# Notebook: Substitutions in a Nanobody Against a Winged Helix-Turn-Helix Protein

The target was a winged helix-turn-helix protein from an unclassified *Streptomyces*; the sequence used may be one domain of it. Proteins of this fold commonly bind DNA. The binder was a nanobody, a single antibody domain that reaches its target mainly through three CDR loops. Numbering runs sequentially along each chain.

Target sequence: MQAQMAQRMQDKREVWCLYVCIIPGRVAEWPEHYWPASHRGIPTIGQRGRVLKKLGYRRTLGAEPWDWQETEGRGGRVKLFASTEVIADA

Starting binder sequence: QVQLQESGGGLVQPGGSLRLSCIASGRTSHIYFMGWFRQVPGKERTFVSGITWSSGTTYYVNSVKGRFTISRDRAKNTVYLQMNSLKPEDTAVYYCAALLPLEMEYYWGQGTQVTVSS

Predicted starting complex, target first:
Amino acid sequence: MQAQMAQRMQDKREVWCLYVCIIPGRVAEWPEHYWPASHRGIPTIGQRGRVLKKLGYRRTLGAEPWDWQETEGRGGRVKLFASTEVIADA
Amino acid sequence: QVQLQESGGGLVQPGGSLRLSCIASGRTSHIYFMGWFRQVPGKERTFVSGITWSSGTTYYVNSVKGRFTISRDRAKNTVYLQMNSLKPEDTAVYYCAALLPLEMEYYWGQGTQVTVSS
């Protein structure tokens, strides 16, 4: 299964959110974590790993960089997101 | 925006087969998952089968395992559902779905009727 990290709007601020895509579950029920709006920079690989562990997951390739992609967001703006393969923590 | 077009539904006898197809068009570059849900009147849509777009991992509800096979053709942005050994309880409207996690949404097709009756 895949975890993703992207910015989402919360209280009129873009904040980083990490979530685990649970298929075939409801998107609203996916495990997720929001960094506070005061968090500076992009969450590090170590910070993401600690969040995954708190959510009950681990990366299948723990040391590898996450896969970053760009896509088109609202109004045609570029949006970046990161992804990694995960499994439930046994 | 993503548009989905289903085809392949129809009327078939118990034990028969049908193959559903769904073509995705529009902004398809970040589709993570495509699949099929089904709905009978008066009930909510329920998951049938799906496949992750990049890795090809398949998912099935227990009631269709061994009878239904999902596949995809990434070059054509198309997902297929081969439905074998059909039963009357498989009768429903089948909806193609595409999951775009960045948009926190499933996109849906118009639905195609599958009727299994003697």

The site combined strands with nearby loops and a little helix. It offered greasy and aromatic surface at the target's Ile23, Pro24, Trp30 and Phe81, polar groups at Gln2, Gln4 and Thr71, and charge at Arg8, Arg26 and Glu72. In the starting model, the binder's first CDR loop lay over Gln2, Ile23, Thr71 and Glu72, while its third spanned Gln4, Arg8, Cys21, Val27, Trp30, Thr71 and Phe81. The framework added Phe47 against Pro24 and Glu44 paired with Arg26.

Structures and outcomes alike were computed, not measured, so real binding could differ from everything described here. Each mutant was compared with the baseline, meaning the best design so far.

## 1. H30Q

With H30Q in place, the binder appeared to match the baseline in predicted affinity. Binder residue 30 sits in the first CDR loop, where His30 hydrogen-bonded to the target's Thr71. Gln30 kept that bond, rested against Thr71 and added a hydrogen bond to the backbone of Glu72. Elsewhere, the binder's Tyr106 gained a bond to the backbone of Gly25. Both side chains are polar, which may be why the exchange was neutral. The baseline kept His30.

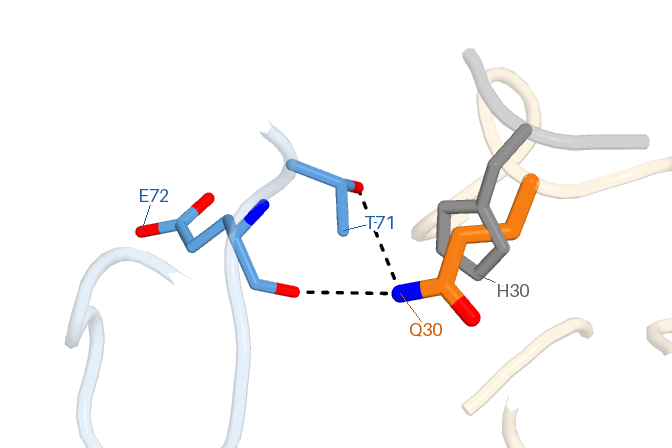
Close-up of H30Q with target residues Thr71 and Glu72; the old side chain is gray, the new one orange and the target's residues blue. The close-ups each come from a single predicted structure, whose polar contacts are dashed; the text counts only contacts that most of the models share.

## 2. M104R

Taken alone, the M104R mutant may well bind the target more tightly than the baseline, according to the prediction. Met104, in the third CDR loop, had lain against the target's Arg8 and Val27. Arg104 kept both neighbors, formed a salt bridge with Glu32 and hydrogen-bonded to the backbone of Val27. It also brought one positive charge close to another at Arg8. The likely reason for the gain was the new pairing of opposite charges with Glu32, which methionine could not make. M104R was carried forward into the baseline.

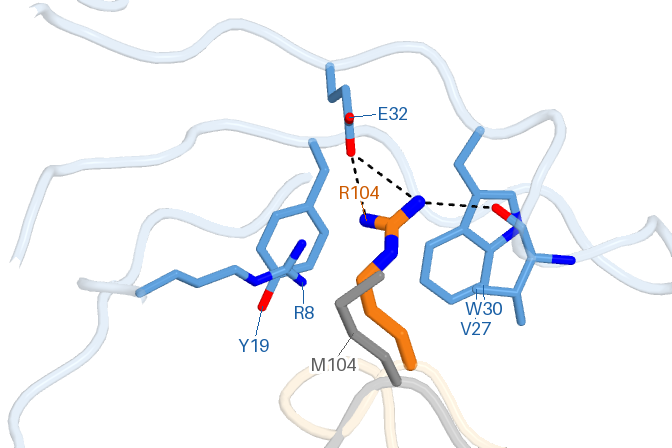
Close-up of M104R with target residues Arg8, Tyr19, Val27, Trp30 and Glu32.

## 3. F33I

In our computational screen, F33I was predicted to weaken binding, and by a large margin. Phe33 belongs to the first CDR loop and packed against the target's Ile23. Ile33 touched the same residue, so the contacts alone do not account for the size of the loss. Isoleucine is greasy too, but smaller and without an aromatic ring, which may have left Ile23 less well covered. Phe33 stayed.

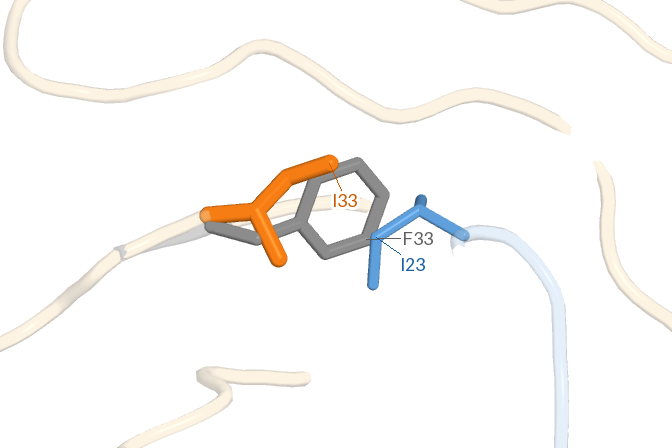
Close-up of F33I with target residue Ile23.

## 4. L99S

Consider L99S, which was expected to worsen binding severely. In the baseline, Leu99 of the third CDR loop rested against the target's Trp30. Ser99 could not be placed reliably in the model, so no contact can be credited to it. A small, polar serine probably offered too little greasy surface to replace leucine beside a tryptophan. The substitution was dropped.

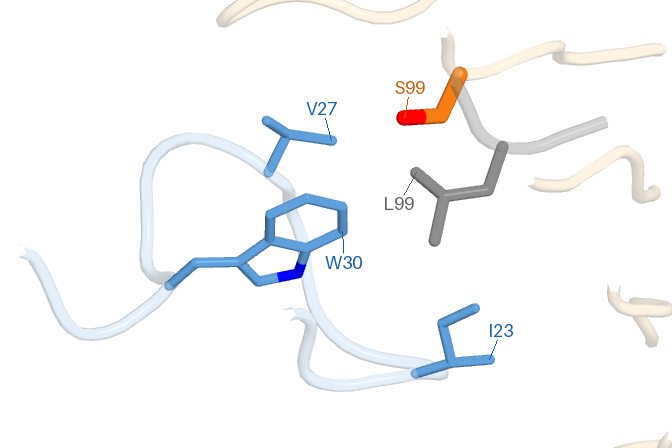
Close-up of L99S with target residues Ile23, Val27 and Trp30.

## 5. R104N

With R104N, predicted binding weakened greatly. Arg104 had paired with the target's Glu32, hydrogen-bonded to the backbone of Val27 and lain along Val27 and Arg8. The position of Asn104 was too uncertain to assign it any contacts. Asparagine is shorter and carries no charge, so it could not have kept the salt bridge, a plausible source of the loss. Arg104 remained in the baseline.

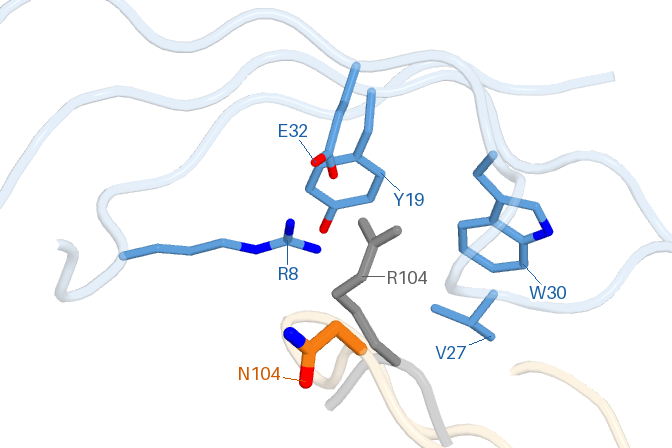
Close-up of R104N with target residues Arg8, Tyr19, Val27, Trp30 and Glu32.

## 6. Y32D

In the Y32D mutant, predicted recognition of the target was poorer than in the baseline. Tyr32, in the first CDR loop, hydrogen-bonded to the backbone of the target's Gln2 and packed on Gln2, Cys21 and Ile23. Asp32 kept only faint contact with Gln2, Gln4 and Ile23. A small, charged side chain was probably a poor substitute for a broad aromatic one beside Ile23. Tyr32 was retained.

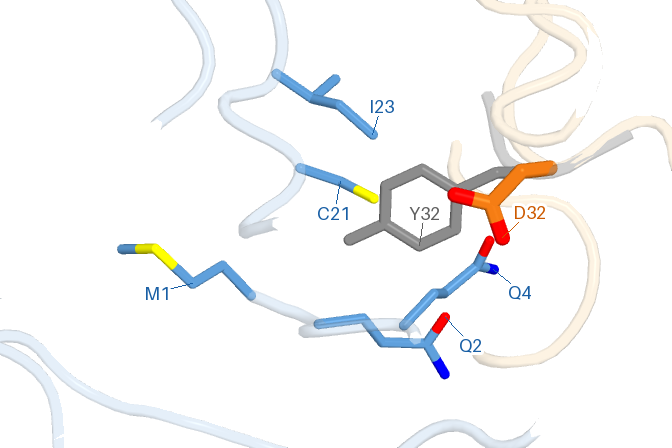
Close-up of Y32D with target residues Met1, Gln2, Gln4, Cys21 and Ile23.

## 7. L102Y

With L102Y in place, the binder appeared to outbind the baseline, again as a prediction. Leu102, in the third CDR loop, had packed on the target's Thr71 and Phe81. Tyr102 held both and reached Ala6, while its own backbone hydrogen-bonded to Gln4 and Arg8. In exchange, the binder's Arg104 lost its bond to the backbone of Val27. The larger aromatic side chain probably covered more of the surface around Phe81. L102Y joined M104R in the baseline.

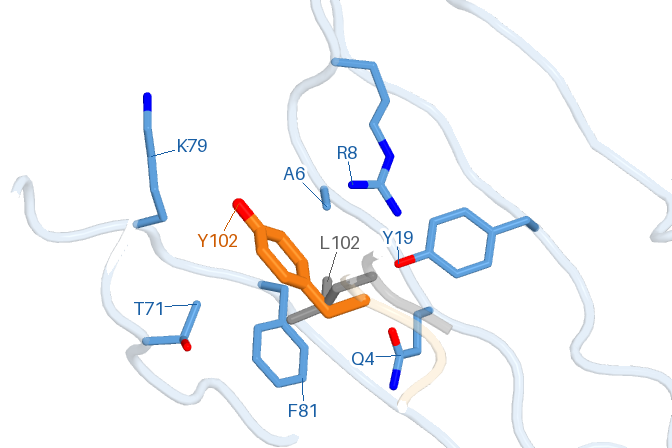
Close-up of L102Y with target residues Gln4, Ala6, Arg8, Tyr19, Thr71, Lys79 and Phe81.

## 8. Y32H

Taken alone, the Y32H mutant may well bind the target less tightly than the baseline, as modelled. His32 still packed on the target's Gln2 and Ile23, but the hydrogen bond from Tyr32 to the backbone of Gln2 was gone. The binder's Leu99 picked up contact with Ile23, evidently without making up the difference. Histidine is aromatic but smaller than tyrosine. Since Y32D had lost the same bond, that bond may matter here. Tyr32 stayed.

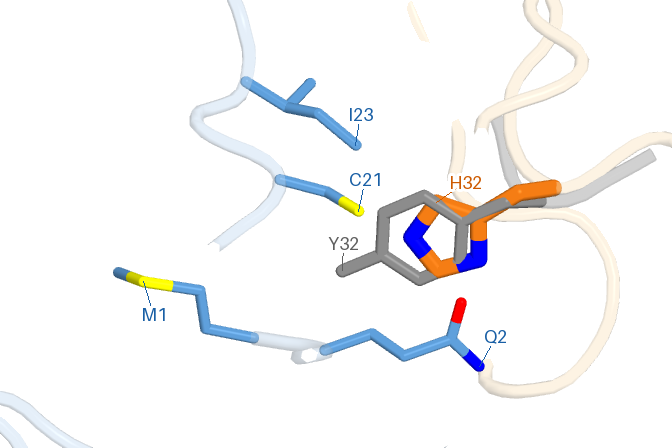
Close-up of Y32H with target residues Met1, Gln2, Cys21 and Ile23.

## 9. T57S

In our computational screen, T57S was predicted to leave binding essentially unchanged. Residue 57 is in the binder's second CDR loop, and neither Thr57 nor Ser57 held a steady contact with the target. The substitution removes one methyl group and keeps the hydroxyl, a small change at a position that seemed to contribute little directly. The baseline kept Thr57.

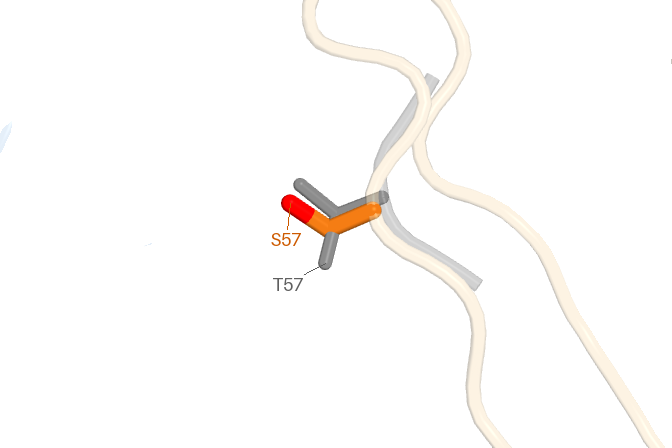
Close-up of T57S; no target residue is close enough to be drawn.

## 10. Y102T

Consider Y102T, which was expected to worsen binding by a wide margin. Thr102 still touched the target's Ala6 and Phe81 and gained Lys79, but it lost Thr71. Its backbone now hydrogen-bonded to Tyr19 instead of Gln4 and Arg8. Farther away, the binder's Tyr32 lost its bond to the backbone of Gln2. Threonine is much smaller than tyrosine and has no ring, so it probably filled this part of the site poorly. Tyr102 was kept.

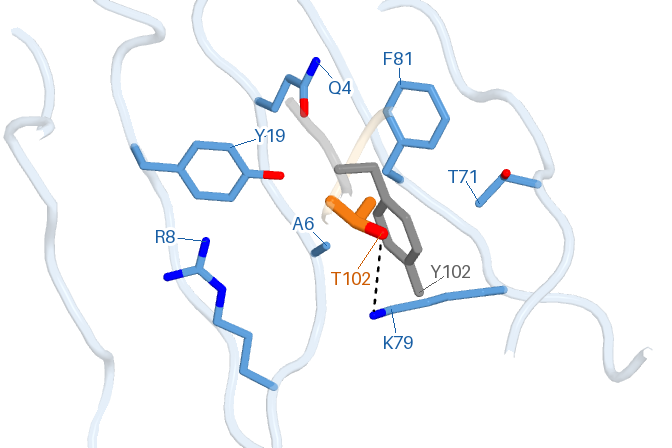
Close-up of Y102T with target residues Gln4, Ala6, Arg8, Tyr19, Thr71, Lys79 and Phe81.

## 11. Y102W

With Y102W, predicted binding weakened greatly. Trp102 still lay against the target's Thr71 and Phe81, and its backbone still bonded to Arg8, but contact with Ala6 and the backbone bond to Gln4 disappeared. Tryptophan is aromatic too, so a ring alone was evidently not enough. Its greater bulk may have fitted less well, though the lost contacts only partly explain so large a drop. The baseline was unchanged.

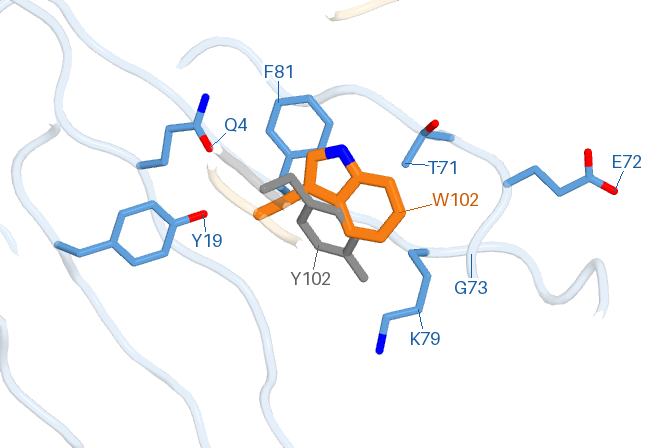
Close-up of Y102W with target residues Gln4, Tyr19, Thr71, Glu72, Gly73, Lys79 and Phe81.

## 12. P101F

In the P101F mutant, predicted recognition of the target was far poorer than in the baseline. Pro101, in the third CDR loop, had packed on the target's Gln4, Cys21 and Trp30. Phe101 touched Gln2 instead.

The disturbance spread through the binder. Arg27 lost its salt bridge with Glu72, His30 its packing on Phe81, and Tyr32 its bond to the backbone of Gln2. Arg104 gained contact with Tyr19 and Trp30 and a bond to the backbone of Val27, but this did not rescue the prediction. Phenylalanine was probably too bulky for proline's place. Pro101 stayed.

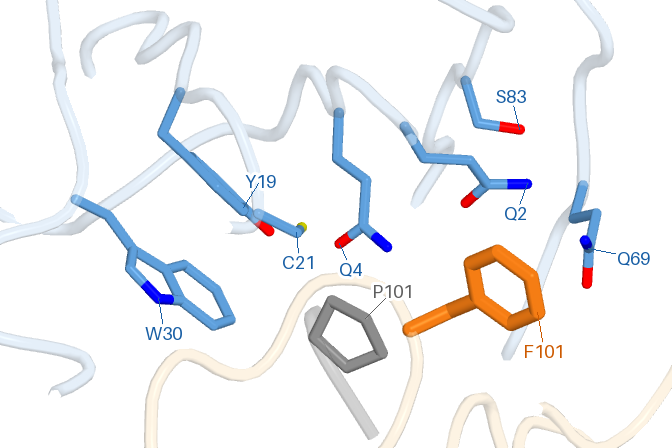
Close-up of P101F with target residues Gln2, Gln4, Tyr19, Cys21, Trp30, Gln69 and Ser83.

## 13. E103D

With E103D in place, the binder appeared to outbind the baseline in the model. Residue 103 lies between Tyr102 and Arg104 in the third CDR loop, yet neither Glu103 nor Asp103 steadily touched the target. The substitution kept the negative charge on a shorter side chain. The visible change was next door, where the binder's Arg104 gained packing on the target's Tyr19. Whether that contact produced the gain is unclear. E103D was carried forward with L102Y and M104R.

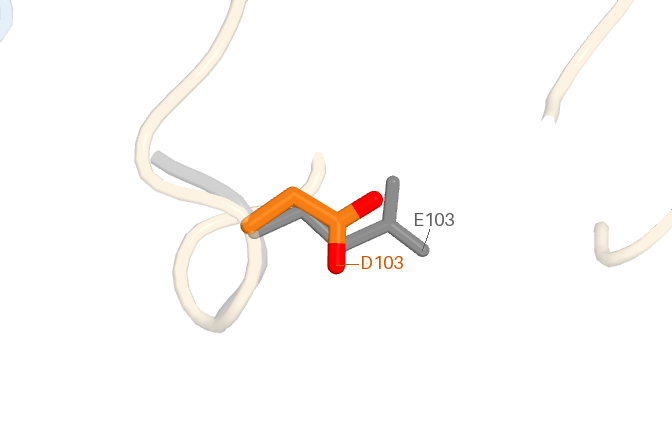
Close-up of E103D; no target residue is close enough to be drawn.

## 14. H30N

Taken alone, the H30N mutant may well bind the target about as tightly as the baseline, by prediction. His30 now hydrogen-bonded to the target's Gln69 and to the backbone of Glu70, and packed on Gln69 and Phe81. Asn30 kept Phe81 but bonded to Thr71 instead. The binder's Arg104 also lost its packing on Tyr19, with no clear penalty. As with H30Q, one polar side chain replaced another without much effect. His30 stayed.

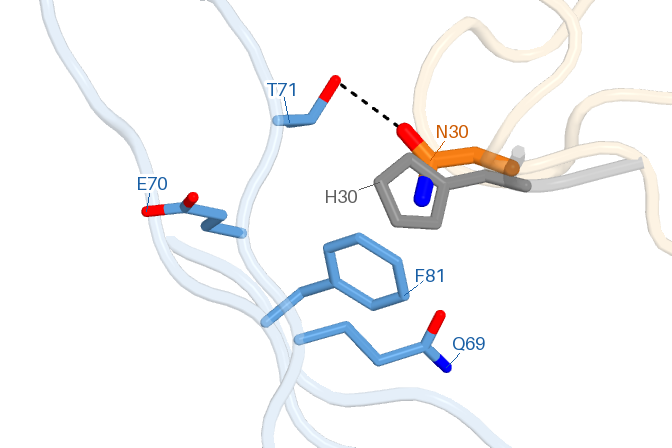
Close-up of H30N with target residues Gln69, Glu70, Thr71 and Phe81.

## 15. T57S

In our computational screen, T57S, now repeated on the newer baseline, was predicted to leave binding about where it was. Again, neither Thr57 nor Ser57 steadily touched the target. The binder's Arg104 lost its contact with Tyr19, yet the prediction barely moved, so that contact alone seems unlikely to decide affinity. Thr57 was retained.

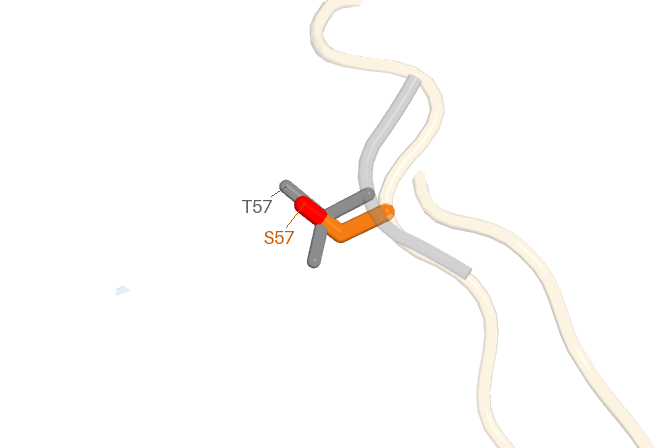
Close-up of T57S on the newer baseline; no target residue is close enough to be drawn.

## 16. T52S

Consider T52S, which was expected to leave binding much as it was. Thr52, in the second CDR loop, made only marginal contact with the target's Ile23, and so did Ser52. Losing a methyl group probably cost little where the side chain contributed so little to begin with. The baseline kept Thr52.

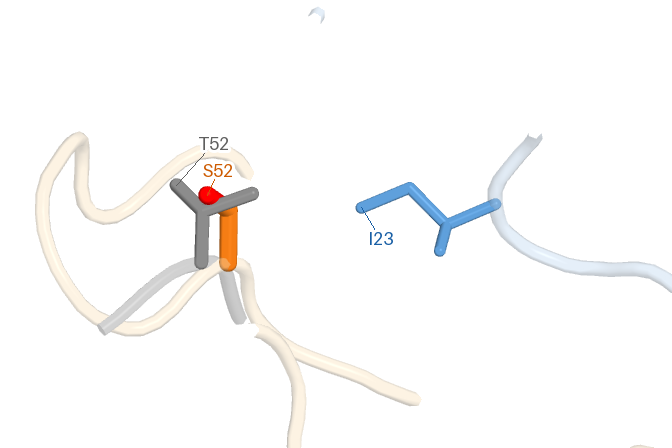
Close-up of T52S with target residue Ile23.

## 17. R104E

With R104E, predicted binding weakened greatly. Arg104 had paired with the target's Glu32 and packed on Arg8, Tyr19 and Val27. Glu104 formed a salt bridge with Arg8 instead, removing the like-charge contact there, but gave up Glu32, Tyr19 and Val27. Reversing the charge probably set the new side chain against Glu32, and the Arg8 pairing did not compensate. Arg104 stayed.

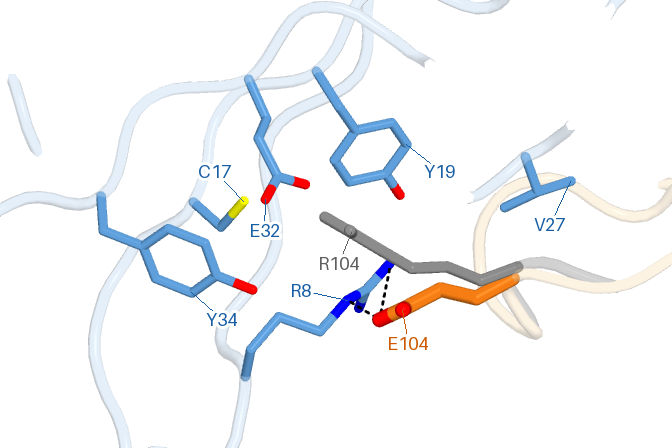
Close-up of R104E with target residues Arg8, Cys17, Tyr19, Val27, Glu32 and Tyr34.

## 18. R104D

In the R104D mutant, predicted recognition of the target was far poorer than in the baseline. Asp104 had no dependable placement, so none of Arg104's contacts with the target's Arg8, Tyr19, Val27 and Glu32 could be credited to it. Aspartate is both short and negative, and probably could neither span the same surface nor pair with Glu32. The substitution was rejected.

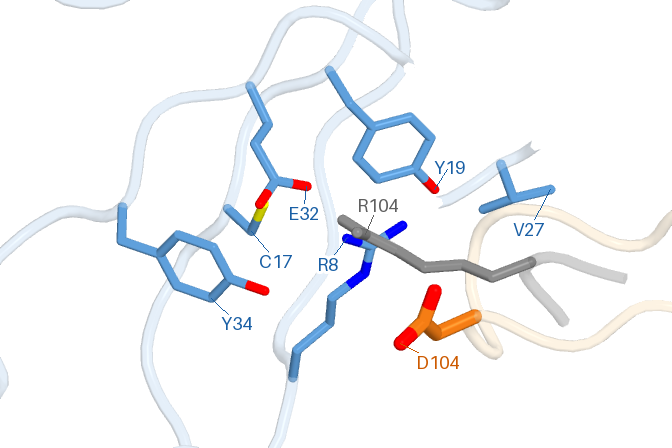
Close-up of R104D with target residues Arg8, Cys17, Tyr19, Val27, Glu32 and Tyr34.

## 19. Y59F

With Y59F in place, the binder appeared to match the baseline in predicted affinity. Tyr59, in the second CDR loop, packed on the target's Ile23 and Pro24, and Phe59 did the same. The substitution removes a hydroxyl but keeps the ring, which was probably the part that mattered against these greasy neighbors. Tyr59 stayed.

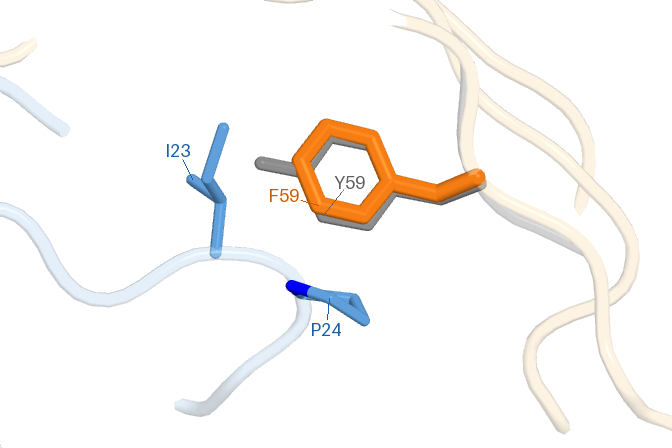
Close-up of Y59F with target residues Ile23 and Pro24.

## The final design

The best design carried L102Y, E103D and M104R, all adjacent in the third CDR loop, and was predicted to bind far better than the starting nanobody.

Final binder sequence: QVQLQESGGGLVQPGGSLRLSCIASGRTSHIYFMGWFRQVPGKERTFVSGITWSSGTTYYVNSVKGRFTISRDRAKNTVYLQMNSLKPEDTAVYYCAALLPYDREYYWGQGTQVTVSS

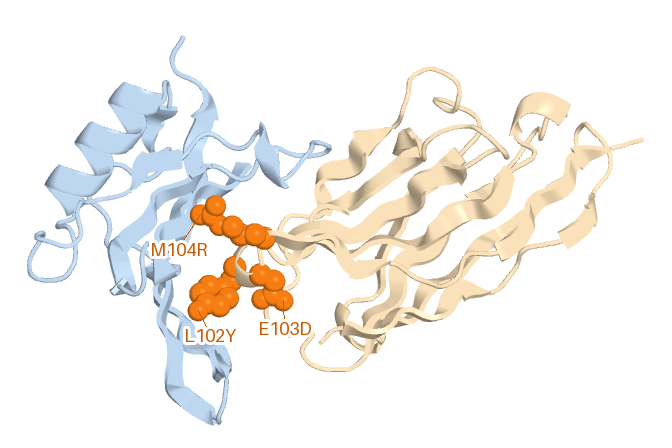
The whole final complex, with the target pale blue, the binder pale orange and the side chains that differ from the start as orange spheres.

## What this target wants from a binder

The predictions favored a third CDR loop that met different chemistry at each position. At 104, a long, positive side chain opposite the target's Glu32 did best: arginine outranked methionine, asparagine, glutamate and aspartate, despite sitting near Arg8. At 102, tyrosine outranked leucine, threonine and tryptophan, which suggests an aromatic side chain of limited size near Ala6, Thr71 and Phe81. Pro101 was best left compact against Gln4, Cys21 and Trp30, and Leu99 best left greasy beside Trp30. Aspartate at 103 was favored over glutamate, for reasons the contacts left open.

In the first CDR loop, Phe33 and Tyr32 appeared to carry the contact with Ile23. Position 33 favored phenylalanine over isoleucine, and 32 favored tyrosine, with its bond to the backbone of Gln2, over aspartate or histidine. Position 30 accepted several polar side chains.

The second CDR loop was more forgiving. Small changes at 52 and 57 mattered little, and 59 tolerated loss of its hydroxyl while the ring remained. What the predictions advised against was negative charge at 104, extra bulk at 101, and small or polar replacements where the binder covers Ile23 and Trp30.